# Designing a minibinder against holo-[acyl-carrier-protein] synthase

How can a small protein grip a surface that mixes charged side chains, oily aromatic rings and the exposed backbone of a glycine-rich loop? This site on holo-[acyl-carrier-protein] synthase poses that problem: covering nonpolar surface is favorable, but polar groups stripped of water need new partners.

Target sequence: MEIFGIGTDIIEISRIKKSLESDGFLRRIFTDNEIEYFESRGMKRESVAATFSAKEAISKAVGTGIRGFNFNDIEVLRDEKGRPYVIAHGNFKKLCSDNNICEIKVSLSHCREYAVANAMAITRSE

Starting binder, 63 residues: DMRMKFDIRALEPYFDLKIHEDGTATINGVTFTFDELIRIYDENGKNFLPFVDAVKEAVKAAQ

Modelled complex:
């Protein structure tokens, strides 16, 4: 297995607070499953910010930024232990296939003021 | 290459956005080409929120 790329993003959580005041922000950026997760956690700004930062980090790990696919083509969910994992949809899934990207690993963290995400895109090399 | 197109619709929560078939978009009454918007995005490190800030400044400067 080889590393295709890595990406890092950091965001001020207050920027997400302002974005959440805009109509349509959640629906434009996040999948229904992601929104359901946020709602189950009380719509905490930290969770929204961390997930947003994860999408940015992933887009950098694949080398494009958010180009040729939508924000919600990248889905970042949590398993039962709270560990984040990535599901590719739409044009983002096609980008991953075209580049032999078999897995994207992601790690999230936050403090009071910032959320940070790291992403690593991995190719299968046999 | 499917990465050729820019997801301009992500700007919708921040602006009054109209996308045209001629490769332009009107953002709060100011018209940009997609190439101009891509340049602004790239110049801001491919970071979406700094890109939004830069578009806001460009719109304000044109008004």
């Amino acid at each position: 297995m080889e590393i295709f790329g890595i990406g890092t993003d950091i965001i001020e959580i207050s920027r997400i607070k302002k974005s959440l005041e805009s109509d349509g922000f959640l629906r434009r950026i996040f999948t229904d499953n992601e929104i359901e997760y946020f709602e189950s956690r009380g719509m905490k700004r930290e969770s929204v910010a961390a997930t947003f930062s994860a999408k940015e980090a992933i887009s950098k790990a694949v080398g494009t930024g958010i180009r040729g696919f939508n924000f919600n083509d990248i889905e970042v969910l949590r398993d039962e232990k709270g560990r984040p994992y990535v599901i590719a949809h739409g044009n983002f899934k096609k980008l991953c296939s075209d580049n032999n990207i078999c897995e994207i690993k992601v790690s999230l963290s936050h403090c009071r003021e910032y959320a940070v995400a790291n992403a690593m895109a991995i190719t299968r090399s046999e | 290459d499917m990465r050729m197109k820019f997801d301009i619709r992500a700007l919708e929560p921040y602006f009054d956005l109209k996308i045209h078939e001629d490769g332009t978009a009107t953002i709060n009454g100011v018209t940009f080409t997609f190439d101009e918007l891509i340049r602004i995005y790239d110049e801001n490190g491919k970071n979406f929120l700094p890109f939004v800030d830069a578009v806001k400044e460009a719109v304000k400067a044109a008004q």

Every structure here is predicted, and every binding outcome is computed from those structures rather than measured. Each trial mutates the baseline, the best design so far, and is compared with it.

## Trial 1

What does Lys5→Gln, in the binder's first helix, do?

Result: Predicted binding is essentially unchanged, and the baseline stays. Both residues form a backbone-to-backbone hydrogen bond with target Gly68. That bond needs no particular side chain, which probably explains the tolerance.

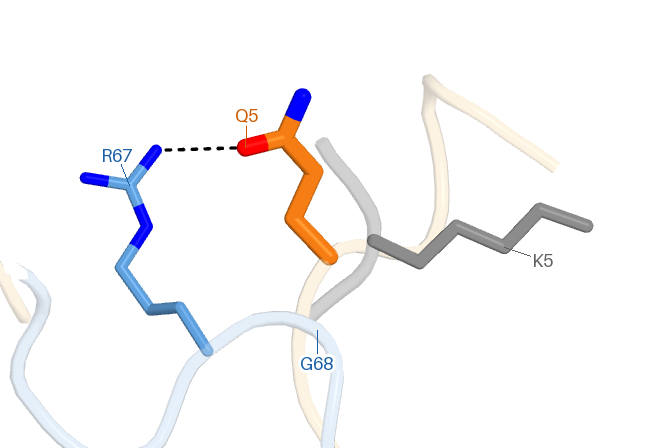
Lys5→Gln, with the old side chain in gray, the new one in orange, and target Arg67 and Gly68 in blue. These views use one predicted model apiece and draw its polar contacts as dashes; the text counts only contacts that most of the models share.

## Trial 2

How does the binder respond to Tyr14→Gly, also in helix 1?

Result: Computed binding goes down sharply. Tyrosine rests against target Ser19 and hydrogen-bonds to it, whereas the glycine variant cannot be placed reliably. Glycine has no side chain to make those contacts and may also loosen the helix.

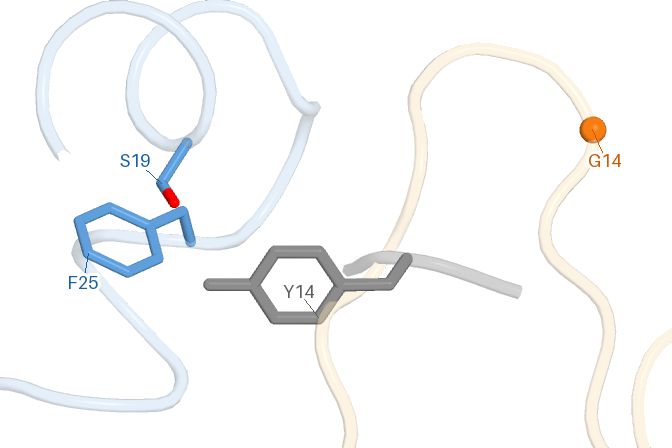
Tyr14→Gly laid onto the baseline's pose, with target Ser19 and Phe25.

## Trial 3

What follows when helix 1 receives both Asp7→His and Glu12→Trp?

Result: The pair is expected to hurt binding. In the baseline, Asp7 lies against target Asn70 and Glu12 forms a salt bridge with target Arg28. Losing that charge pair is a plausible cause, but the variant's placement is uncertain and neither mutation is tested alone.

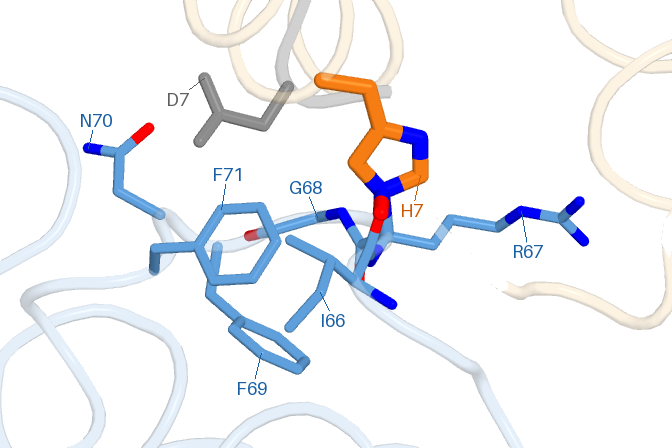
Asp7→His beside the target loop from Ile66 to Phe71.

## Trial 4

Does combining Asp7→Leu with Arg9→Asp in helix 1 make a difference?

Result: Computed binding holds about level, so neither is kept. Leu7 trades contact with target Asn70 for a glancing touch on target Ile66. Asp9 retains a backbone hydrogen bond to target Arg28, shedding both the old arginine's like-charge approach and its packing there. Binder Arg3 also takes over from Lys5 in bonding to target Gly68. Gains and losses may cancel.

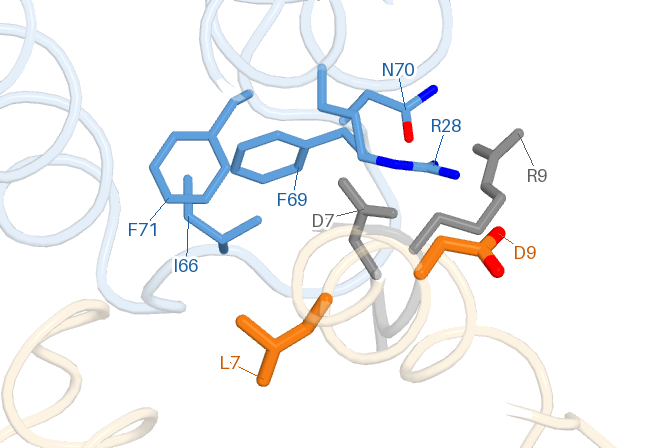
Asp7→Leu and Arg9→Asp, with target Arg28, Ile66 and Asn70.

## Trial 5

What is the effect of Asn47→Tyr, in the loop between binder helices 2 and 3?

Result: Predicted binding is reduced. Asn47 hydrogen-bonds to target Lys60, and a bulky ring may be unable to reproduce that geometry. The variant yields no dependable binding arrangement in which to check this.

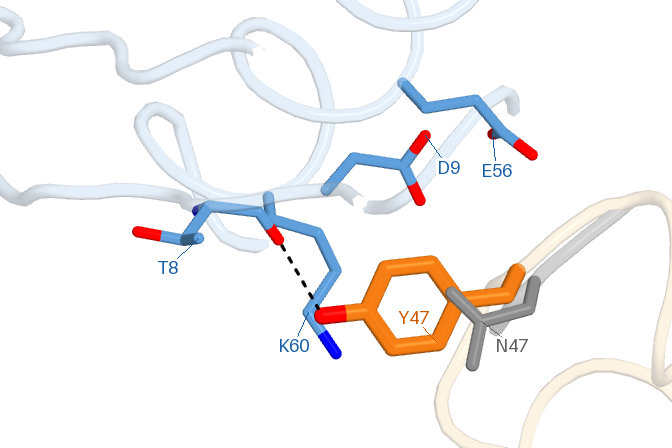
Asn47→Tyr near target Asp9, Glu56 and Lys60.

## Trial 6

How does Phe6→Pro, early in helix 1, fare?

Result: Computed binding goes up, and Pro6 enters the baseline. Phenylalanine leans on target Arg67, while proline only grazes that residue and neighboring Ile66, so the contacts do not explain the gain. Proline's rigid backbone may suit the start of this helix.

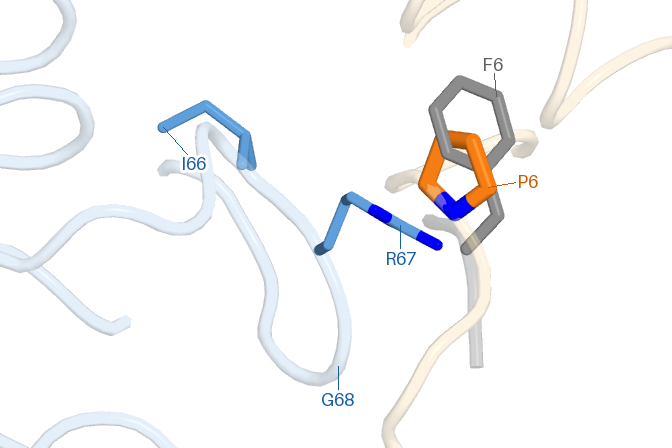
Phe6→Pro with target Ile66, Arg67 and Gly68.

## Trial 7

What about Pro13→Val, farther along the same helix?

Result: This mutation is expected to hurt. Valine keeps proline's backbone hydrogen bond to target Ser22 and its contacts with target Phe25 and Arg28. Nearby, target Arg28 gains contact with binder Ala10 but loses its backbone hydrogen bond with binder Arg9. Proline may therefore matter through the local shape it imposes.

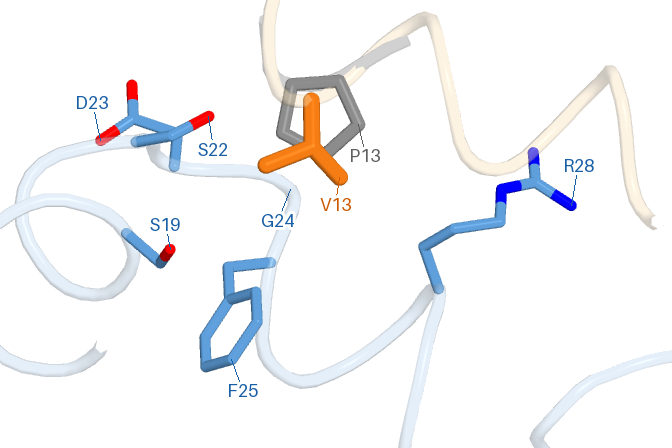
Pro13→Val among target Ser22, Phe25 and Arg28.

## Trial 8

What happens when Asp7→Leu in helix 1 accompanies Lys46→Leu in the binder's loop?

Result: Predicted binding is improved, and both mutations are carried forward. Leu7 settles against target Ile66, giving up aspartate's contact with target Asn70 and hydrogen bonds to the target backbone at Ile66 and Phe71. Lys46 lies on target Thr64 and Gly65, close to the like charge of Arg67; Leu46 instead meets target Lys60 and Gly65. Binder Met4 and Pro6 also gain contacts along the target loop.

Less repulsion and more nonpolar packing could account for the gain. Neither mutation earns sole credit, since Leu7 had a partner in trial 4 as well.

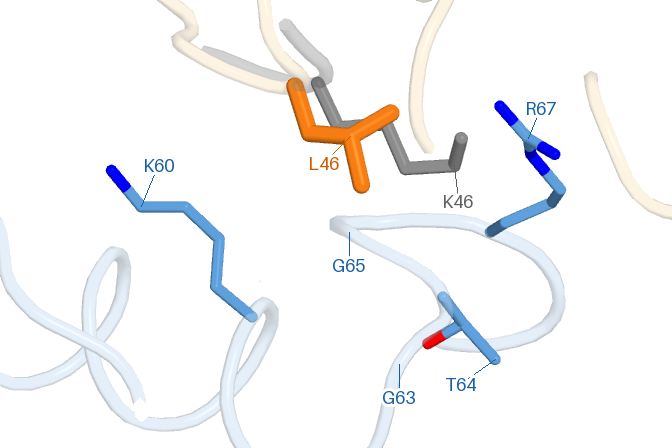
Lys46→Leu with target Lys60, Thr64, Gly65 and Arg67.

## Trial 9

How do Tyr14→His in helix 1 and Phe48→Ile in helix 3 perform together?

Result: Computed binding goes down steeply. In the baseline, Tyr14 engages target Ser19 and Phe25, while Phe48 nestles against target Phe52 and Phe71 and makes a backbone hydrogen bond to target Glu56. Smaller side chains may leave these surfaces poorly covered, but the variant has no trustworthy pose and the two effects cannot be separated.

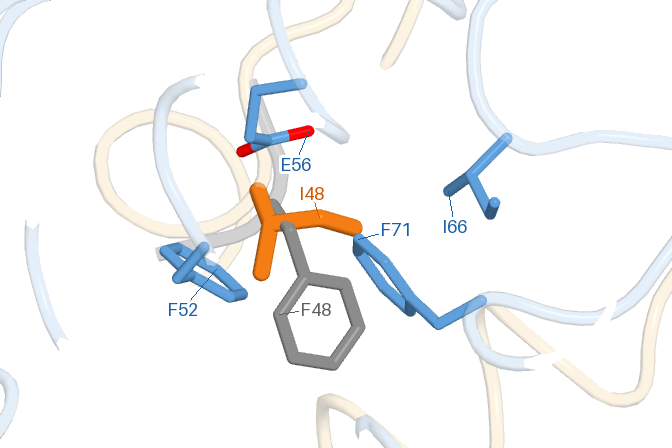
Phe48→Ile with target Phe52, Glu56, Ile66 and Phe71.

## Trial 10

Where does Pro13→Arg in helix 1 lead?

Result: Predicted binding is greatly reduced. Arginine still touches target Phe25 and adds a salt bridge to target Glu21 and a hydrogen bond to the backbone of target Lys18. However, proline's backbone bond to target Ser22 disappears, and binder Leu7, Arg9 and Tyr14 each lose an interaction. The new contacts seem to come at the expense of the wider fit of helix 1.

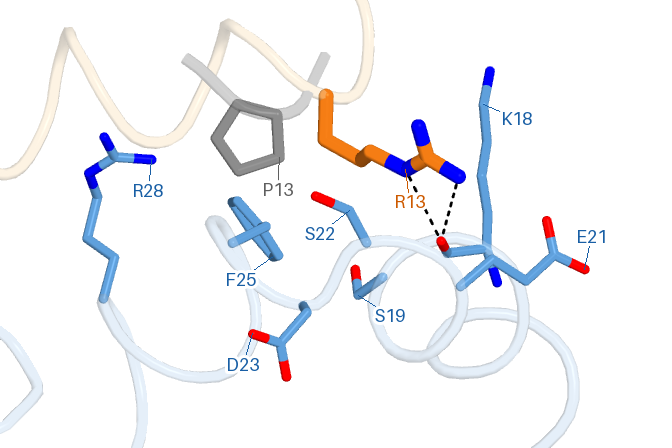
Pro13→Arg near target Lys18, Glu21, Ser22 and Phe25.

## Trial 11

What does Ile38→Ala do in helix 2?

Result: The mutation is expected to help, and it joins the baseline. Either side chain merely brushes target Arg67, but with alanine present, binder Arg3 gains packing against that arginine. The smaller residue may leave room for this arrangement.

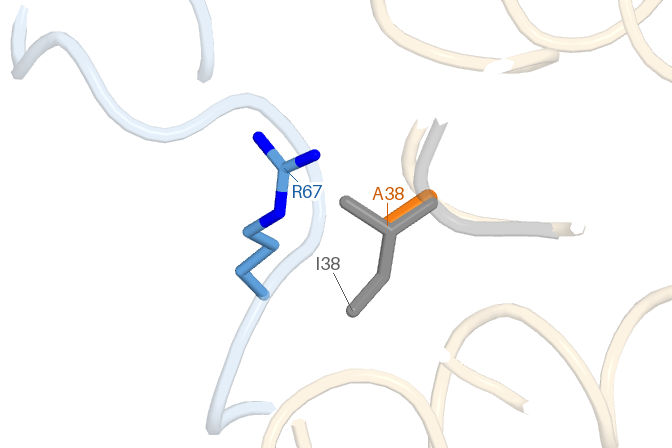
Ile38→Ala beside target Arg67.

## Trial 12

How does Tyr41→Glu, also in helix 2, compare with the baseline?

Result: Computed binding goes down by a wide margin. Tyrosine covers target Gly65 and Arg67 and hydrogen-bonds to the backbone of target Ile66. Glutamate replaces all this with a salt bridge to target Arg67, which also gains a backbone hydrogen bond with binder Ala38. A charge pair apparently cannot substitute for the ring's broad face and well-placed hydroxyl.

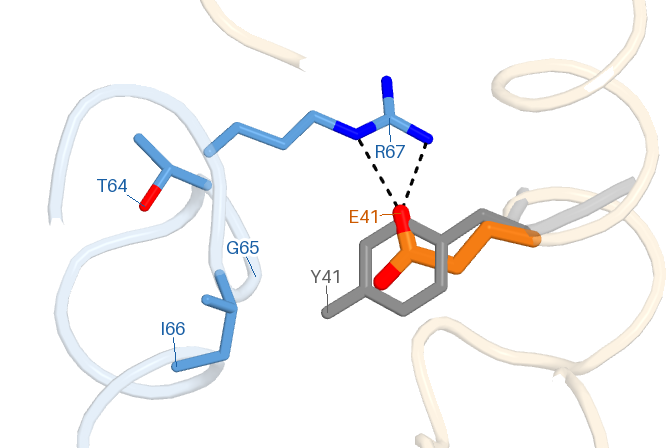
Tyr41→Glu along target Thr64, Gly65, Ile66 and Arg67.

## Trial 13

What comes of Ala38→Val in the same helix?

Result: Predicted binding is reduced, so alanine stays. Valine likewise only skims target Arg67, but binder Arg3 no longer packs there. Together with trial 11, this suggests that branched side chains here disturb the neighboring fit, although alanine's stronger preference for helices could also contribute.

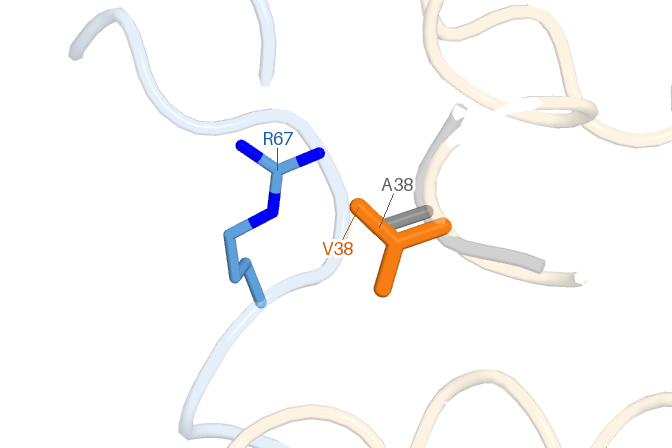
Ala38→Val beside target Arg67.

## Trial 14

What is the outcome of Tyr14→Thr in helix 1?

Result: The swap is expected to hurt. Tyrosine's hydrogen bond and packing with target Ser19 vanish, and threonine finds no lasting contact. Both carry a hydroxyl, but threonine is probably too short to deliver it.

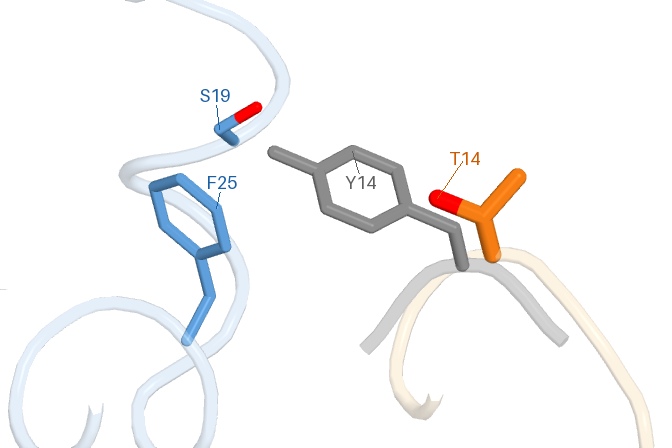
Tyr14→Thr with target Ser19 and Phe25.

## Trial 15

How does the binder's loop respond to Leu46→Val plus Asn47→Ile?

Result: Predicted binding is strongly reduced. Val46 keeps contact with target Gly65 but no longer reaches target Lys60. Ile47 touches that lysine without asparagine's hydrogen bond. Trial 5 also points to a need for Asn47, though either mutation could contribute here.

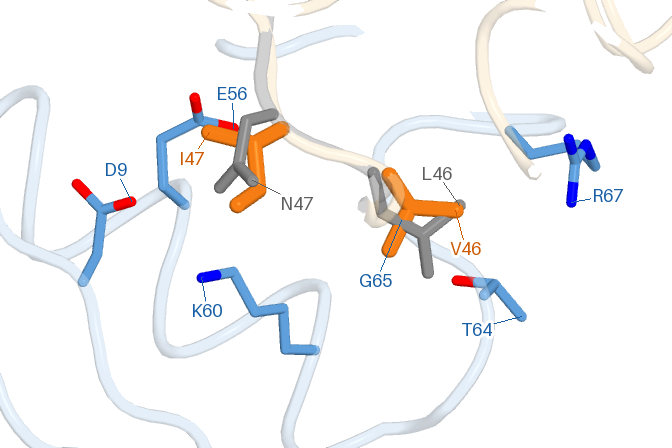
Leu46→Val and Asn47→Ile near target Glu56, Lys60 and Gly65.

## Trial 16

What does Asp53→Pro do in helix 3?

Result: Computed binding goes down. A salt bridge with target Arg15 dwindles to a faint touch, and binder Tyr14 loses its packing on target Ser19. Both the missing charge and proline's tendency to disrupt a helix may be responsible.

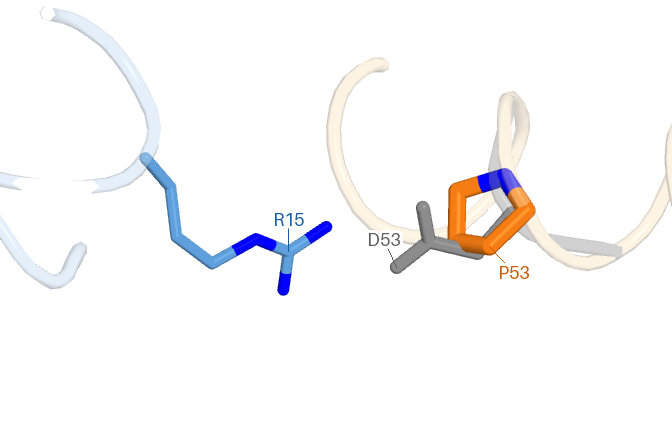
Asp53→Pro beside target Arg15.

## What this target wants from a binder

The best design is the baseline set in trial 11, carrying Phe6→Pro, Asp7→Leu, Ile38→Ala and Lys46→Leu. Its predicted binding is greatly improved over the start, and its interface is modelled with confidence.

Final sequence: DMRMKPLIRALEPYFDLKIHEDGTATINGVTFTFDELARIYDENGLNFLPFVDAVKEAVKAAQ

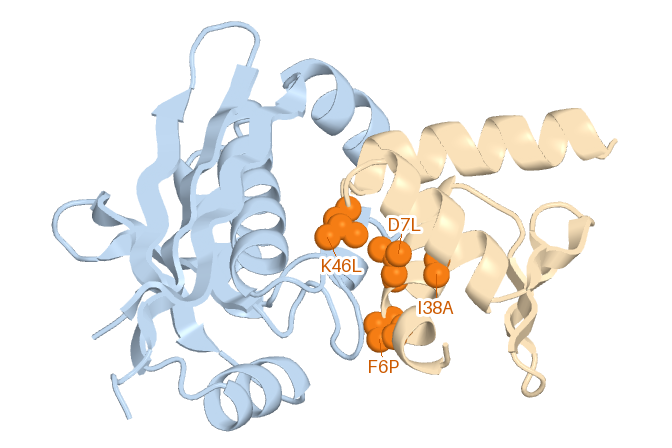
The final complex, with the target in pale blue, the binder in pale orange, and side chains that differ from the start as orange spheres.

The predictions favor tyrosines at binder positions 14 and 41, which combine packing with hydrogen bonds to target Ser19 and the target Ile66 backbone, respectively. Binder Phe48 and Leu49 cover the area around target Phe52, though neither is tested alone. Polar partners complete the interface: binder Asn47 meets target Lys60, and binder Glu12, Asp42 and Asp53 pair with target Arg28, Arg67 and Arg15. Of those acids, only Asp53 is tested by itself.

The predictions also favor prolines at binder positions 6 and 13, a small alanine at 38, and leucines at 7 and 46 as a pair. They argue against shortening either tyrosine, replacing Asn47 with a larger, less polar residue, branching at 38, or placing proline at 53. At positions 13 and 41, even a new salt bridge is not expected to repay the loss of existing packing and hydrogen bonds.